Substitutions in a minibinder against a LytTR family transcriptional regulator

The target is a LytTR family transcriptional regulator from a Flavobacteriales bacterium.

Target sequence: MHAPALPLLLRSTTGWVFVDLRSILCLRAEDKYARLHRTDGSSLVVLHTLNDLEARIGCNARIGDLLFVRAHRSSIVAIHHACAIHDHQEIEFRNGERISFSRRLWPFLRELAGTIHATPSALHTA

Starting binder sequence: MSFKALLVRAFQKLATASLEEVEAYVEEFAEELKDQSPENRRRFLRAVREVGRMEGPDSVWAKFAEILGRKLEELQ

Modelled complex:
């Protein structure tokens, strides 16, 4: 069963692009704009600031389990694509990338992990 | 709103909040937390308290946690 399409209409260097929020791995600052990285490994420059993208994503990411966080001044990450959260303040994604996060985010990520992984190992949280 | 979404939203808002905004944010999140389990309310408060300890007693995080904690006690 497919979740509904969640198109985000963004201005690229060559035109307007509809982007499925579920396909976004991360957004990284690039000069005065941002580079959008997709889960399939593609990327594109979008003519939007991270502040603008954060607001646009926040308005559209309330559907399903989409969890975007401004992990750094220079990055927004899709935590729902994370596959590990390491003690050295890194989030690891399925493609093997690791993205550092601020220490202030760690207490929130710890609680997110407790709600995301309701397995027998989650019963050992204390 | 889901508990996971509340955690992410709280982090995003508090990371850029001024002290003048703290009481308004407490009201916002206390209202949202009414629909959450007591365990999830404790988890939420724990996360903010931990950052408050990192950032100091005069930080937005510490003040938010203090006021929210009192508000949540009123909710039982």
């Amino acid at each position: 069963m497919h979740a509904p399409a969640l198109p985000l209409l963004l201005r690229s260097t060559t035109g307007w692009v509809f982007v499925d929020l579920r396909s976004i791995l991360c957004l990284r600052a690039e000069d005065k704009y941002a580079r959008l990285h997709r889960t399939d490994g593609s990327s594109l420059v979008v003519l939007h600031t991270l502040n603008d993208l954060e607001a646009r994503i926040g308005c559209n990411a309330r559907i399903g389990d989409l969890l975007f966080v401004r992990a750094h001044r220079s990055s927004i990450v899709a935590i729902h694509h994370a596959c590990a959260i390491h003690d050295h303040q890194e989030i690891e994604f399925r493609n093997g990338e690791r993205i550092s996060f601020s220490r202030r985010l760690w207490p929130f990520l710890r609680e997110l992990a407790g709600t995301i992984h309701a397995t027998p190992s989650a019963l050992h949280t204390a | 709103m889901s508990f996971k979404a509340l955690l992410v939203r709280a982090f995003q808002k508090l990371a850029t909040a001024s002290l003048e905004e703290v009481e308004a944010y407490v009201e916002e999140f206390a209202e949202e937390l009414k629909d959450q389990s007591p365990e999830n309310r404790r988890r939420f408060l724990r996360a903010v308290r931990e950052v408050g300890r990192m950032e100091g007693p005069d930080s937005v995080w510490a003040k938010f946690a203090e006021i929210l904690g009192r508000k949540l006690e009123e909710l039982q």

All structures and effects on binding described here are computed, and none has been measured.

1. In the Phe11→Tyr mutant, predicted recognition of the target is improved over the starting design. Both rings, projecting from binder helix 1, lie against target Val69, Arg104, Leu105 and Phe108. Elsewhere, binder Glu55 gains a salt bridge to target Arg104. The added hydroxyl has no evident partner, but may suit a site that is partly polar. This mutant becomes the current lead.

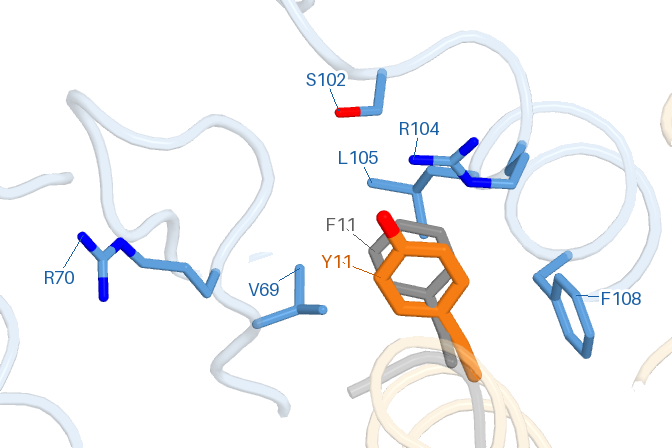
Phe11→Tyr beside target Val69, Arg104, Leu105 and Phe108, with the old side chain gray, the new one orange and target residues blue. Each close-up shows one of several predicted models, with close polar atoms joined by dashes; the description keeps to bonds found in a majority of the models.

2. Ala10→Ile/Tyr11→His is predicted to reduce binding relative to the current lead. Ile10 rests against target Phe108, which alanine only grazed. His11 keeps target Leu105 and Phe108 but loses Val69 and Arg104, and binder Gln12 also parts from Val69. The smaller, more polar ring may fill the site poorly, although the two effects cannot be separated. Neither substitution is kept.

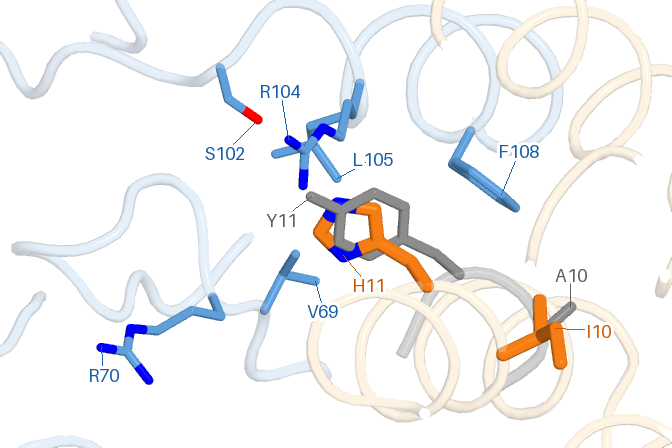
Ala10→Ile/Tyr11→His near target Val69, Arg104, Leu105 and Phe108.

3. The Ala47→Glu mutant is predicted to bind the target far worse than the current lead. Ala47, in binder helix 3, sits against Pro107 and Phe108 of a target helix. The mutant yields no reliable complex, so its contacts are unknown. A longer, charged side chain probably fits badly against these nonpolar rings, and alanine stays.

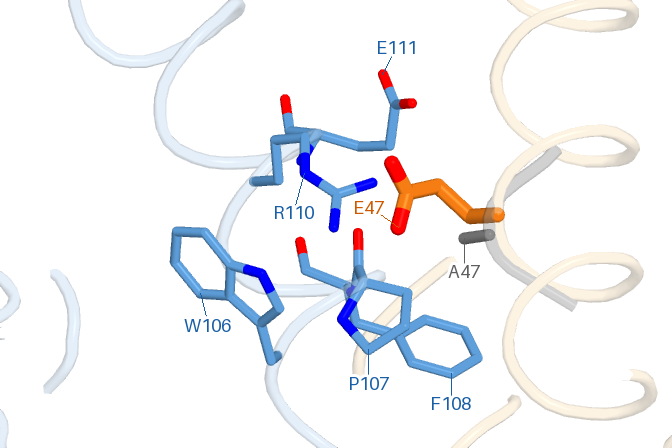
Ala47→Glu laid onto the earlier design's pose, near target Pro107, Phe108 and Glu111.

4. The modelled effect of Tyr11→Phe/Glu50→Lys is a large loss of binding. In the current lead, Glu50 of helix 3 touches target Pro107 and forms a salt bridge with Arg110; the mutant cannot be placed with confidence. Because Phe11 supported an interface in the starting design, Lys50 is the likelier cause, presumably by setting a positive charge beside the target arginine. Both substitutions are dropped.

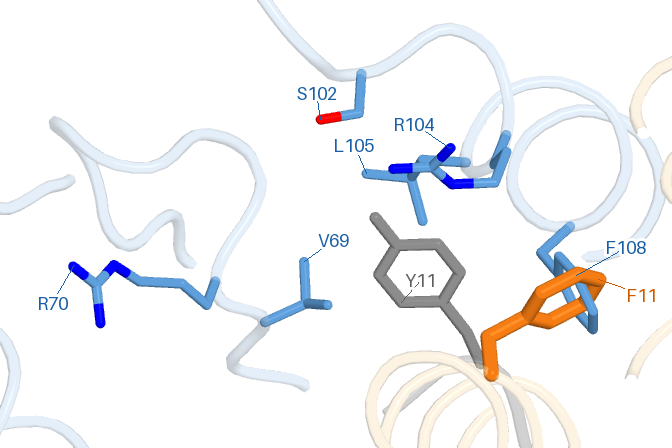
The Tyr11→Phe substitution laid onto the earlier design's pose, near target Val69, Arg104, Leu105 and Phe108.

5. In the Val51→Arg mutant, predicted recognition is much poorer than in the current lead. Val51 of helix 3 nestles among target Arg104, Pro107 and Phe108, and no dependable binding arrangement emerges with arginine. The long side chain probably lacks room, and it would also bring like charge close to target Arg104. Valine is retained.

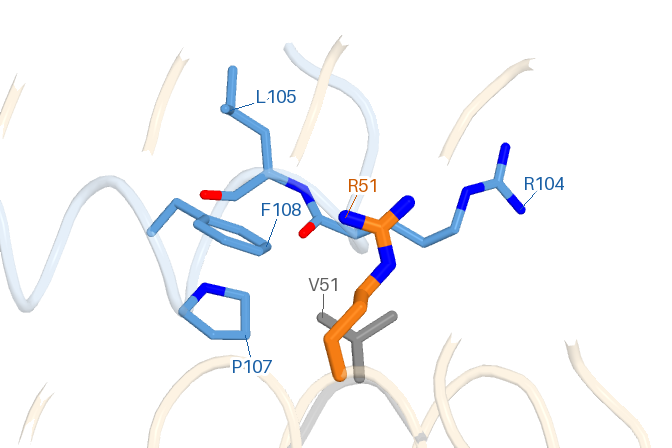
Val51→Arg laid onto the earlier design's pose, near target Arg104, Pro107 and Phe108.

6. Met54→Ile is predicted to weaken binding. In the current lead this helix 3 methionine touches target Pro107, whereas isoleucine touches both Pro107 and Arg103. However, binder Gln12 loses target Val69, and binder Glu55 no longer lies against target Arg104. The stiffer, branched side chain may shift the binder enough to outweigh its local gain. Met54 stays.

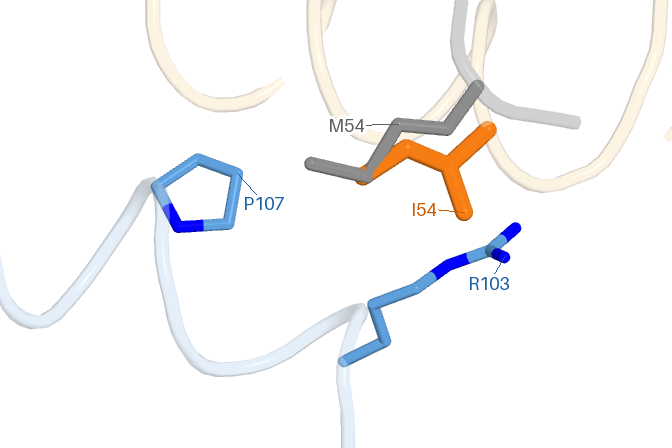
Met54→Ile beside target Arg103 and Pro107.

7. The Lys4→Arg mutant is predicted to bind about as well as the current lead. Near the start of helix 1, either side chain runs along target Leu67, Leu112 and Thr115. The contact probably depends on the aliphatic stem that both share, with the type of basic tip mattering little. The substitution is not adopted.

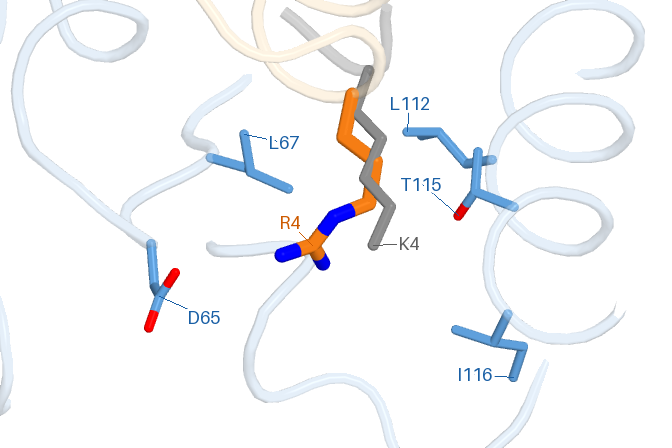
Lys4→Arg beside target Leu67, Leu112 and Thr115.

8. The modelled effect of Arg9→Glu is stronger binding. Arg9 of helix 1 has no persistent target partner, whereas Glu9 forms a salt bridge with target Arg62, so the charge reversal plausibly turns a repulsion into an attraction. Binder Gln12 also gains a hydrogen bond to the backbone of target Arg70. Binder Val8 loses target Val69, and the bridge from binder Glu55 to target Arg104 disappears. Glu9 joins Tyr11 in the current lead.

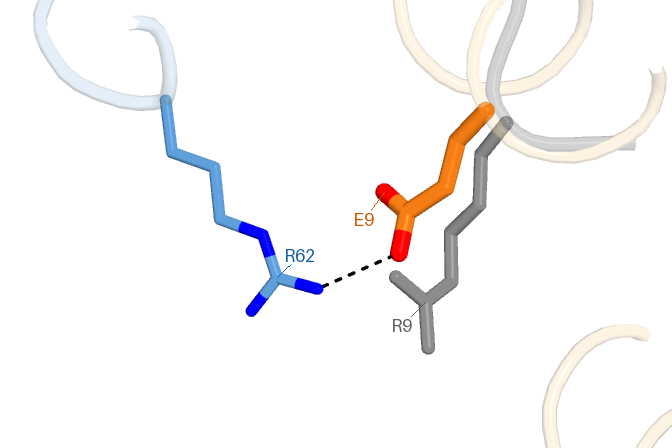
Arg9→Glu beside target Arg62.

9. In the Glu39→Arg mutant, predicted recognition is about equal to that of the current lead. Neither side chain at this helix 3 position makes lasting contact with the target. A charge reversal appears to matter little when there is no partner within reach. Glu39 is retained.

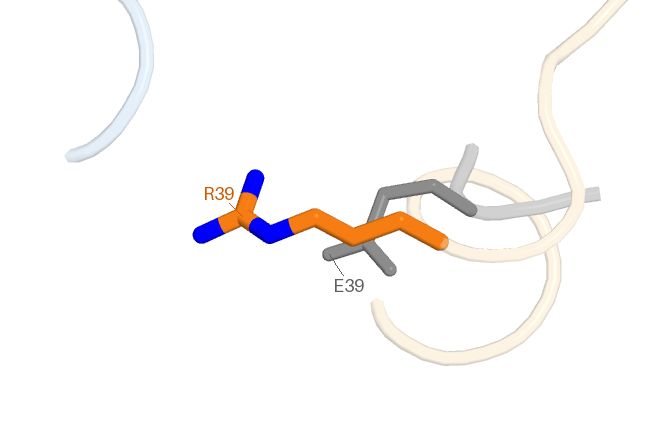
Glu39→Arg, with no target residue close enough to be drawn.

10. Val8→Leu/Ala47→Leu is predicted to reduce binding sharply. In the current lead, Val8 of helix 1 meets Leu67 in a target loop, and Ala47 meets target Pro107 and Phe108. The mutant gives no trustworthy complex. Both substitutions add nonpolar bulk where the surfaces already touch. The result with Glu47 casts suspicion on crowding at position 47, but Leu8 may also contribute. Neither is carried forward.

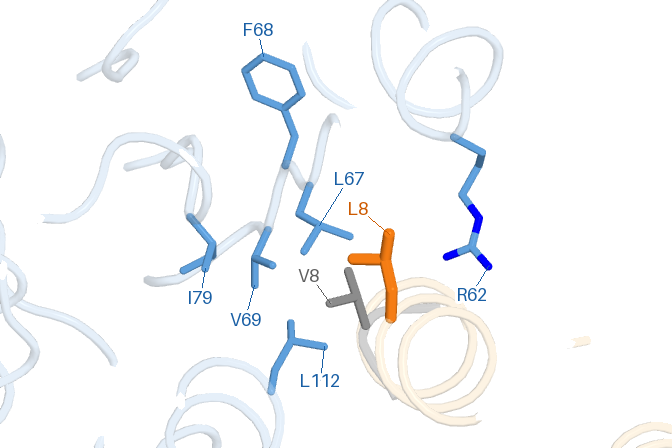
The Val8→Leu substitution near target Leu67, Val69 and Leu112.

11. The Gln12→Met mutant is predicted to bind about the same as the current lead. Gln12 of helix 1 touches target Val69 and hydrogen-bonds to target Glu54 and the Arg70 backbone. Methionine gives up those bonds but lies against the same residues. Nonpolar contact seems to compensate for the lost polar interactions, and Gln12 stays.

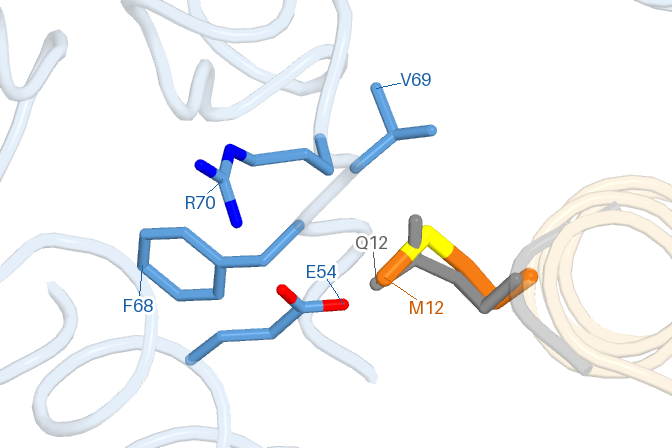
Gln12→Met beside target Glu54, Val69 and Arg70.

12. The modelled effect of Val51→Ile is a severe loss of binding. Isoleucine is only one methylene group larger than valine, yet the mutant has no reliable placement on the target. Since this substitution adds no charge, it suggests that size alone is limiting in the space bounded by target Arg104, Pro107 and Phe108, consistent with the arginine result. Val51 is kept.

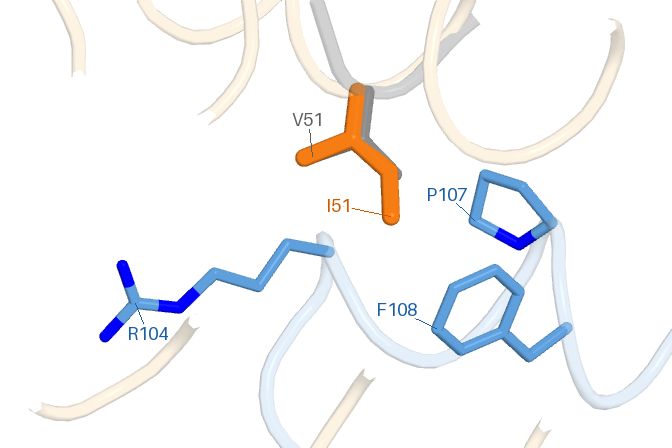
Val51→Ile near target Arg104, Pro107 and Phe108.

13. In the Glu50→Tyr mutant, predicted recognition is far poorer than in the current lead. The complex is too uncertain for contacts to be assigned. Tyrosine might be expected to suit target Pro107, but it is bulky and cannot replace the salt bridge to target Arg110. Together with the Lys50 mutant, this suggests that the negative charge is important. Glu50 remains.

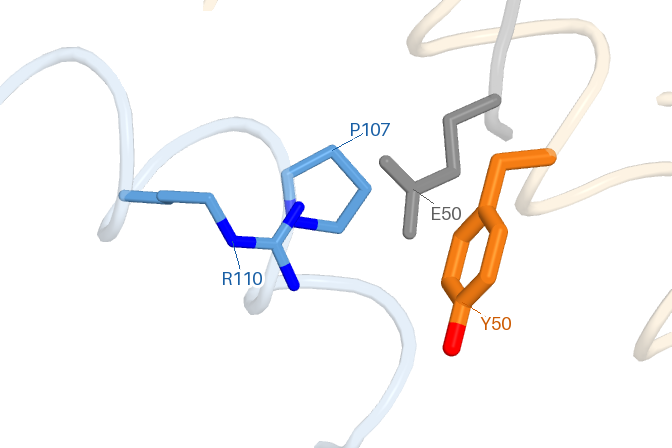
Glu50→Tyr near target Pro107 and Arg110.

14. Ala5→Met/Glu9→Gln is predicted to enhance binding. Ala5 of helix 1 only brushes target Leu67, whereas Met5 reaches target Arg62 and the loop residue Asp65. Gln9 stays against Arg62 but no longer forms a salt bridge. Broader coverage of this patch may outweigh the lost charge pair, although neither substitution can be credited alone. Both enter the current lead, alongside Tyr11.

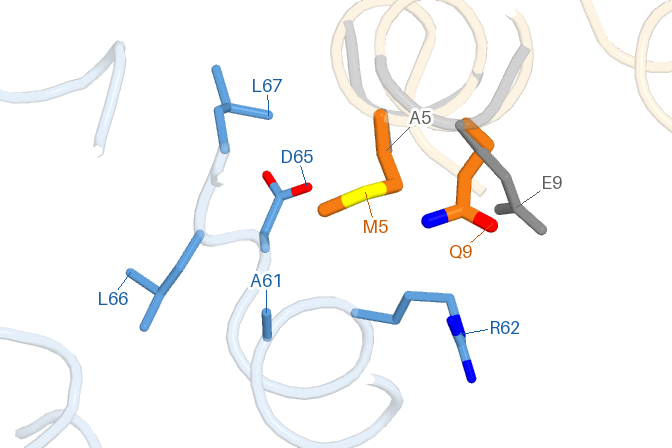
Ala5→Met/Glu9→Gln beside target Arg62, Asp65 and Leu67.

15. The Leu7→Phe mutant is predicted to bind much worse than the current lead. Both side chains at this helix 1 position contact target Phe108, Glu111 and Leu112, and the losses appear elsewhere. Binder Met5 leaves target Asp65, while binder Gln12 and Arg43 lose their hydrogen bonds to the backbones of target Arg70 and Glu111, respectively. The larger ring may act as a wedge that displaces the binder. Leu7 is retained.

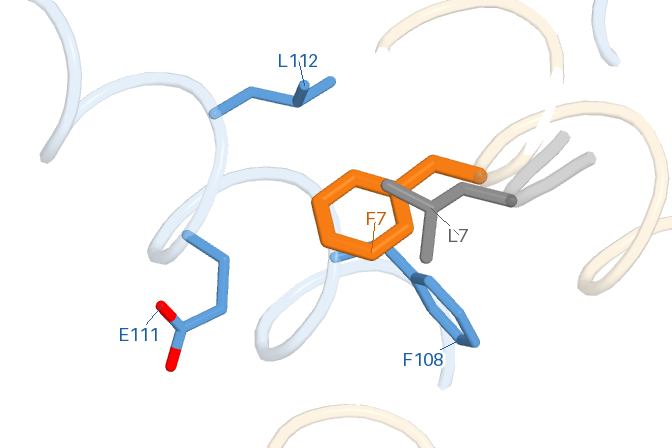
Leu7→Phe beside target Phe108, Glu111 and Leu112.

16. The modelled effect of Gln9→Ser/Tyr11→Phe is weaker binding. Ser9, probably too short, loses the contact that glutamine makes with target Arg62. Phe11 keeps the same target neighbours as tyrosine. The earlier advantage of tyrosine over phenylalanine could account for some or all of the decline, so the cost of Ser9 is uncertain. Both substitutions are discarded.

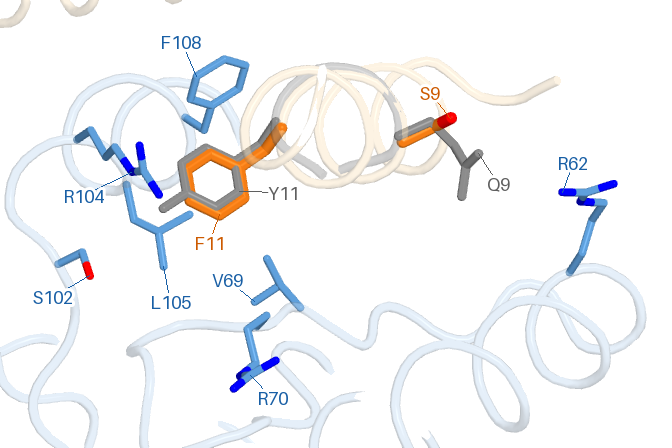
Gln9→Ser/Tyr11→Phe near target Arg62, Val69, Arg104, Leu105 and Phe108.

17. In the Val51→Ala mutant, predicted recognition roughly matches that of the current lead. Alanine makes only faint contact with target Arg104, Pro107 and Phe108, which valine meets fully. Set beside the isoleucine and arginine mutants, this suggests that avoiding excess bulk matters more here than filling the space. Val51 stays in place.

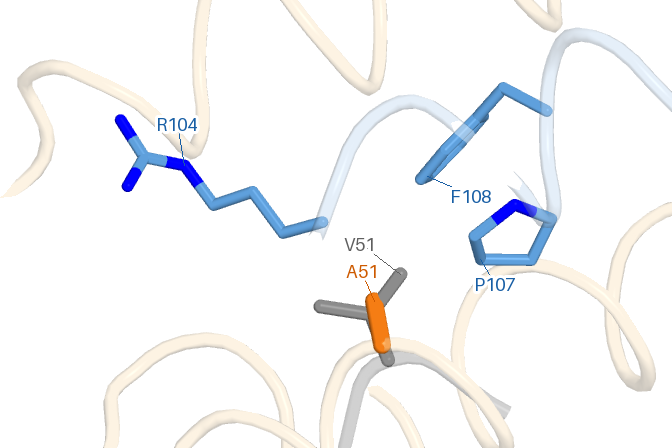
Val51→Ala near target Arg104, Pro107 and Phe108.

18. Tyr11→Trp is predicted to reduce binding greatly. Tryptophan keeps target Arg104, Leu105 and Phe108, loses Val69, and forms a hydrogen bond to the Arg70 backbone. Binder Val8 gains target Val69 and Leu112, but binder Gln12 loses its contact with Val69 and its hydrogen bonds to Glu54 and Arg70. The bulky indole appears to gain its own bond at the expense of its neighbour's interactions. Tyr11 is kept.

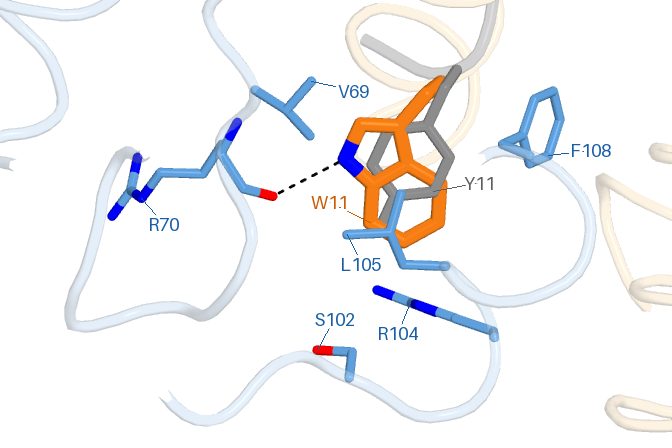
Tyr11→Trp beside target Val69, Arg70, Arg104, Leu105 and Phe108.

19. The Ala47→Phe mutant is predicted to bind far worse than the current lead. No credible complex is obtained, although an aromatic ring would ordinarily suit target Pro107 and Phe108. Charged, aliphatic and aromatic replacements for Ala47 have now all given this result, the leucine as part of a double mutant. Lack of room is the simplest shared explanation, and alanine is retained.

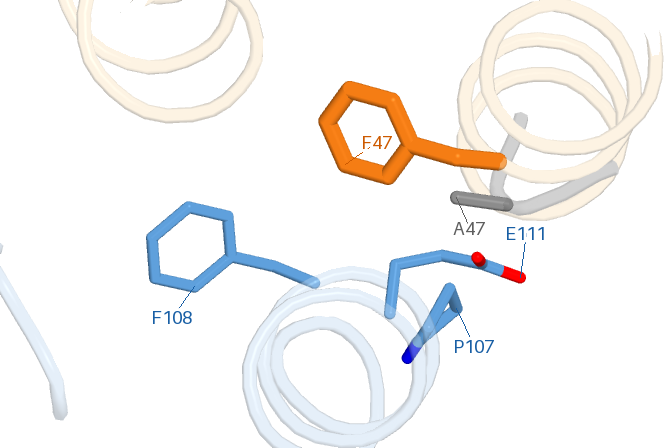
Ala47→Phe near target Pro107, Phe108 and Glu111.

The best design overall is mutant 14, which carries Ala5→Met/Arg9→Gln/Phe11→Tyr relative to the starting sequence. It is predicted to bind far better than the starting design, and its interface is modelled with confidence.

Final binder sequence: MSFKMLLVQAYQKLATASLEEVEAYVEEFAEELKDQSPENRRRFLRAVREVGRMEGPDSVWAKFAEILGRKLEELQ

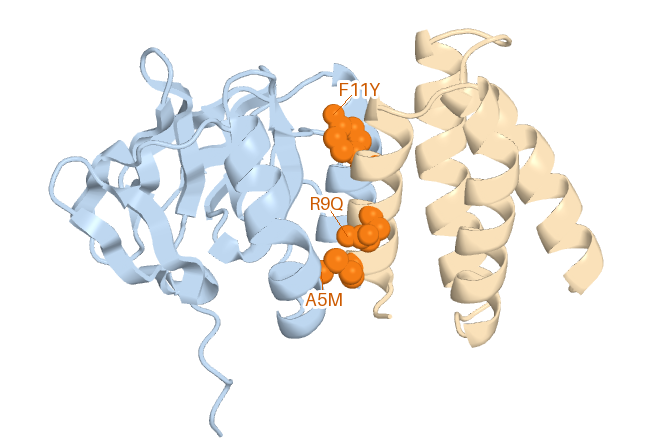
The whole final complex, with the target pale blue, the binder pale orange and the side chains that differ from the start as orange spheres.

The predictions favor a binder that fits closely around target Phe108, which is contacted by binder Leu7, Tyr11, Ala47, Val48, Val51 and Trp61. Along helix 3, small side chains are preferred opposite target Pro107 and Phe108: alanine at position 47, and valine or alanine at 51. Charged partners flank this patch, with binder Glu50 paired to target Arg110, and binder Arg43 and Arg46 to target Glu111, although only Glu50 was varied. Methionine is preferred to isoleucine at binder position 54.

Along helix 1, the predictions favor leucine at position 7 and tyrosine at 11. Near target Arg62, glutamate is preferred to arginine at position 9, and Met5 with Gln9 does better still. Position 4 accepts lysine or arginine, and position 12 glutamine or methionine. The features to avoid are extra bulk at binder positions 7, 47 and 51, tryptophan at 11, loss of the acidic side chain at 50, and positive charge facing the target's arginines.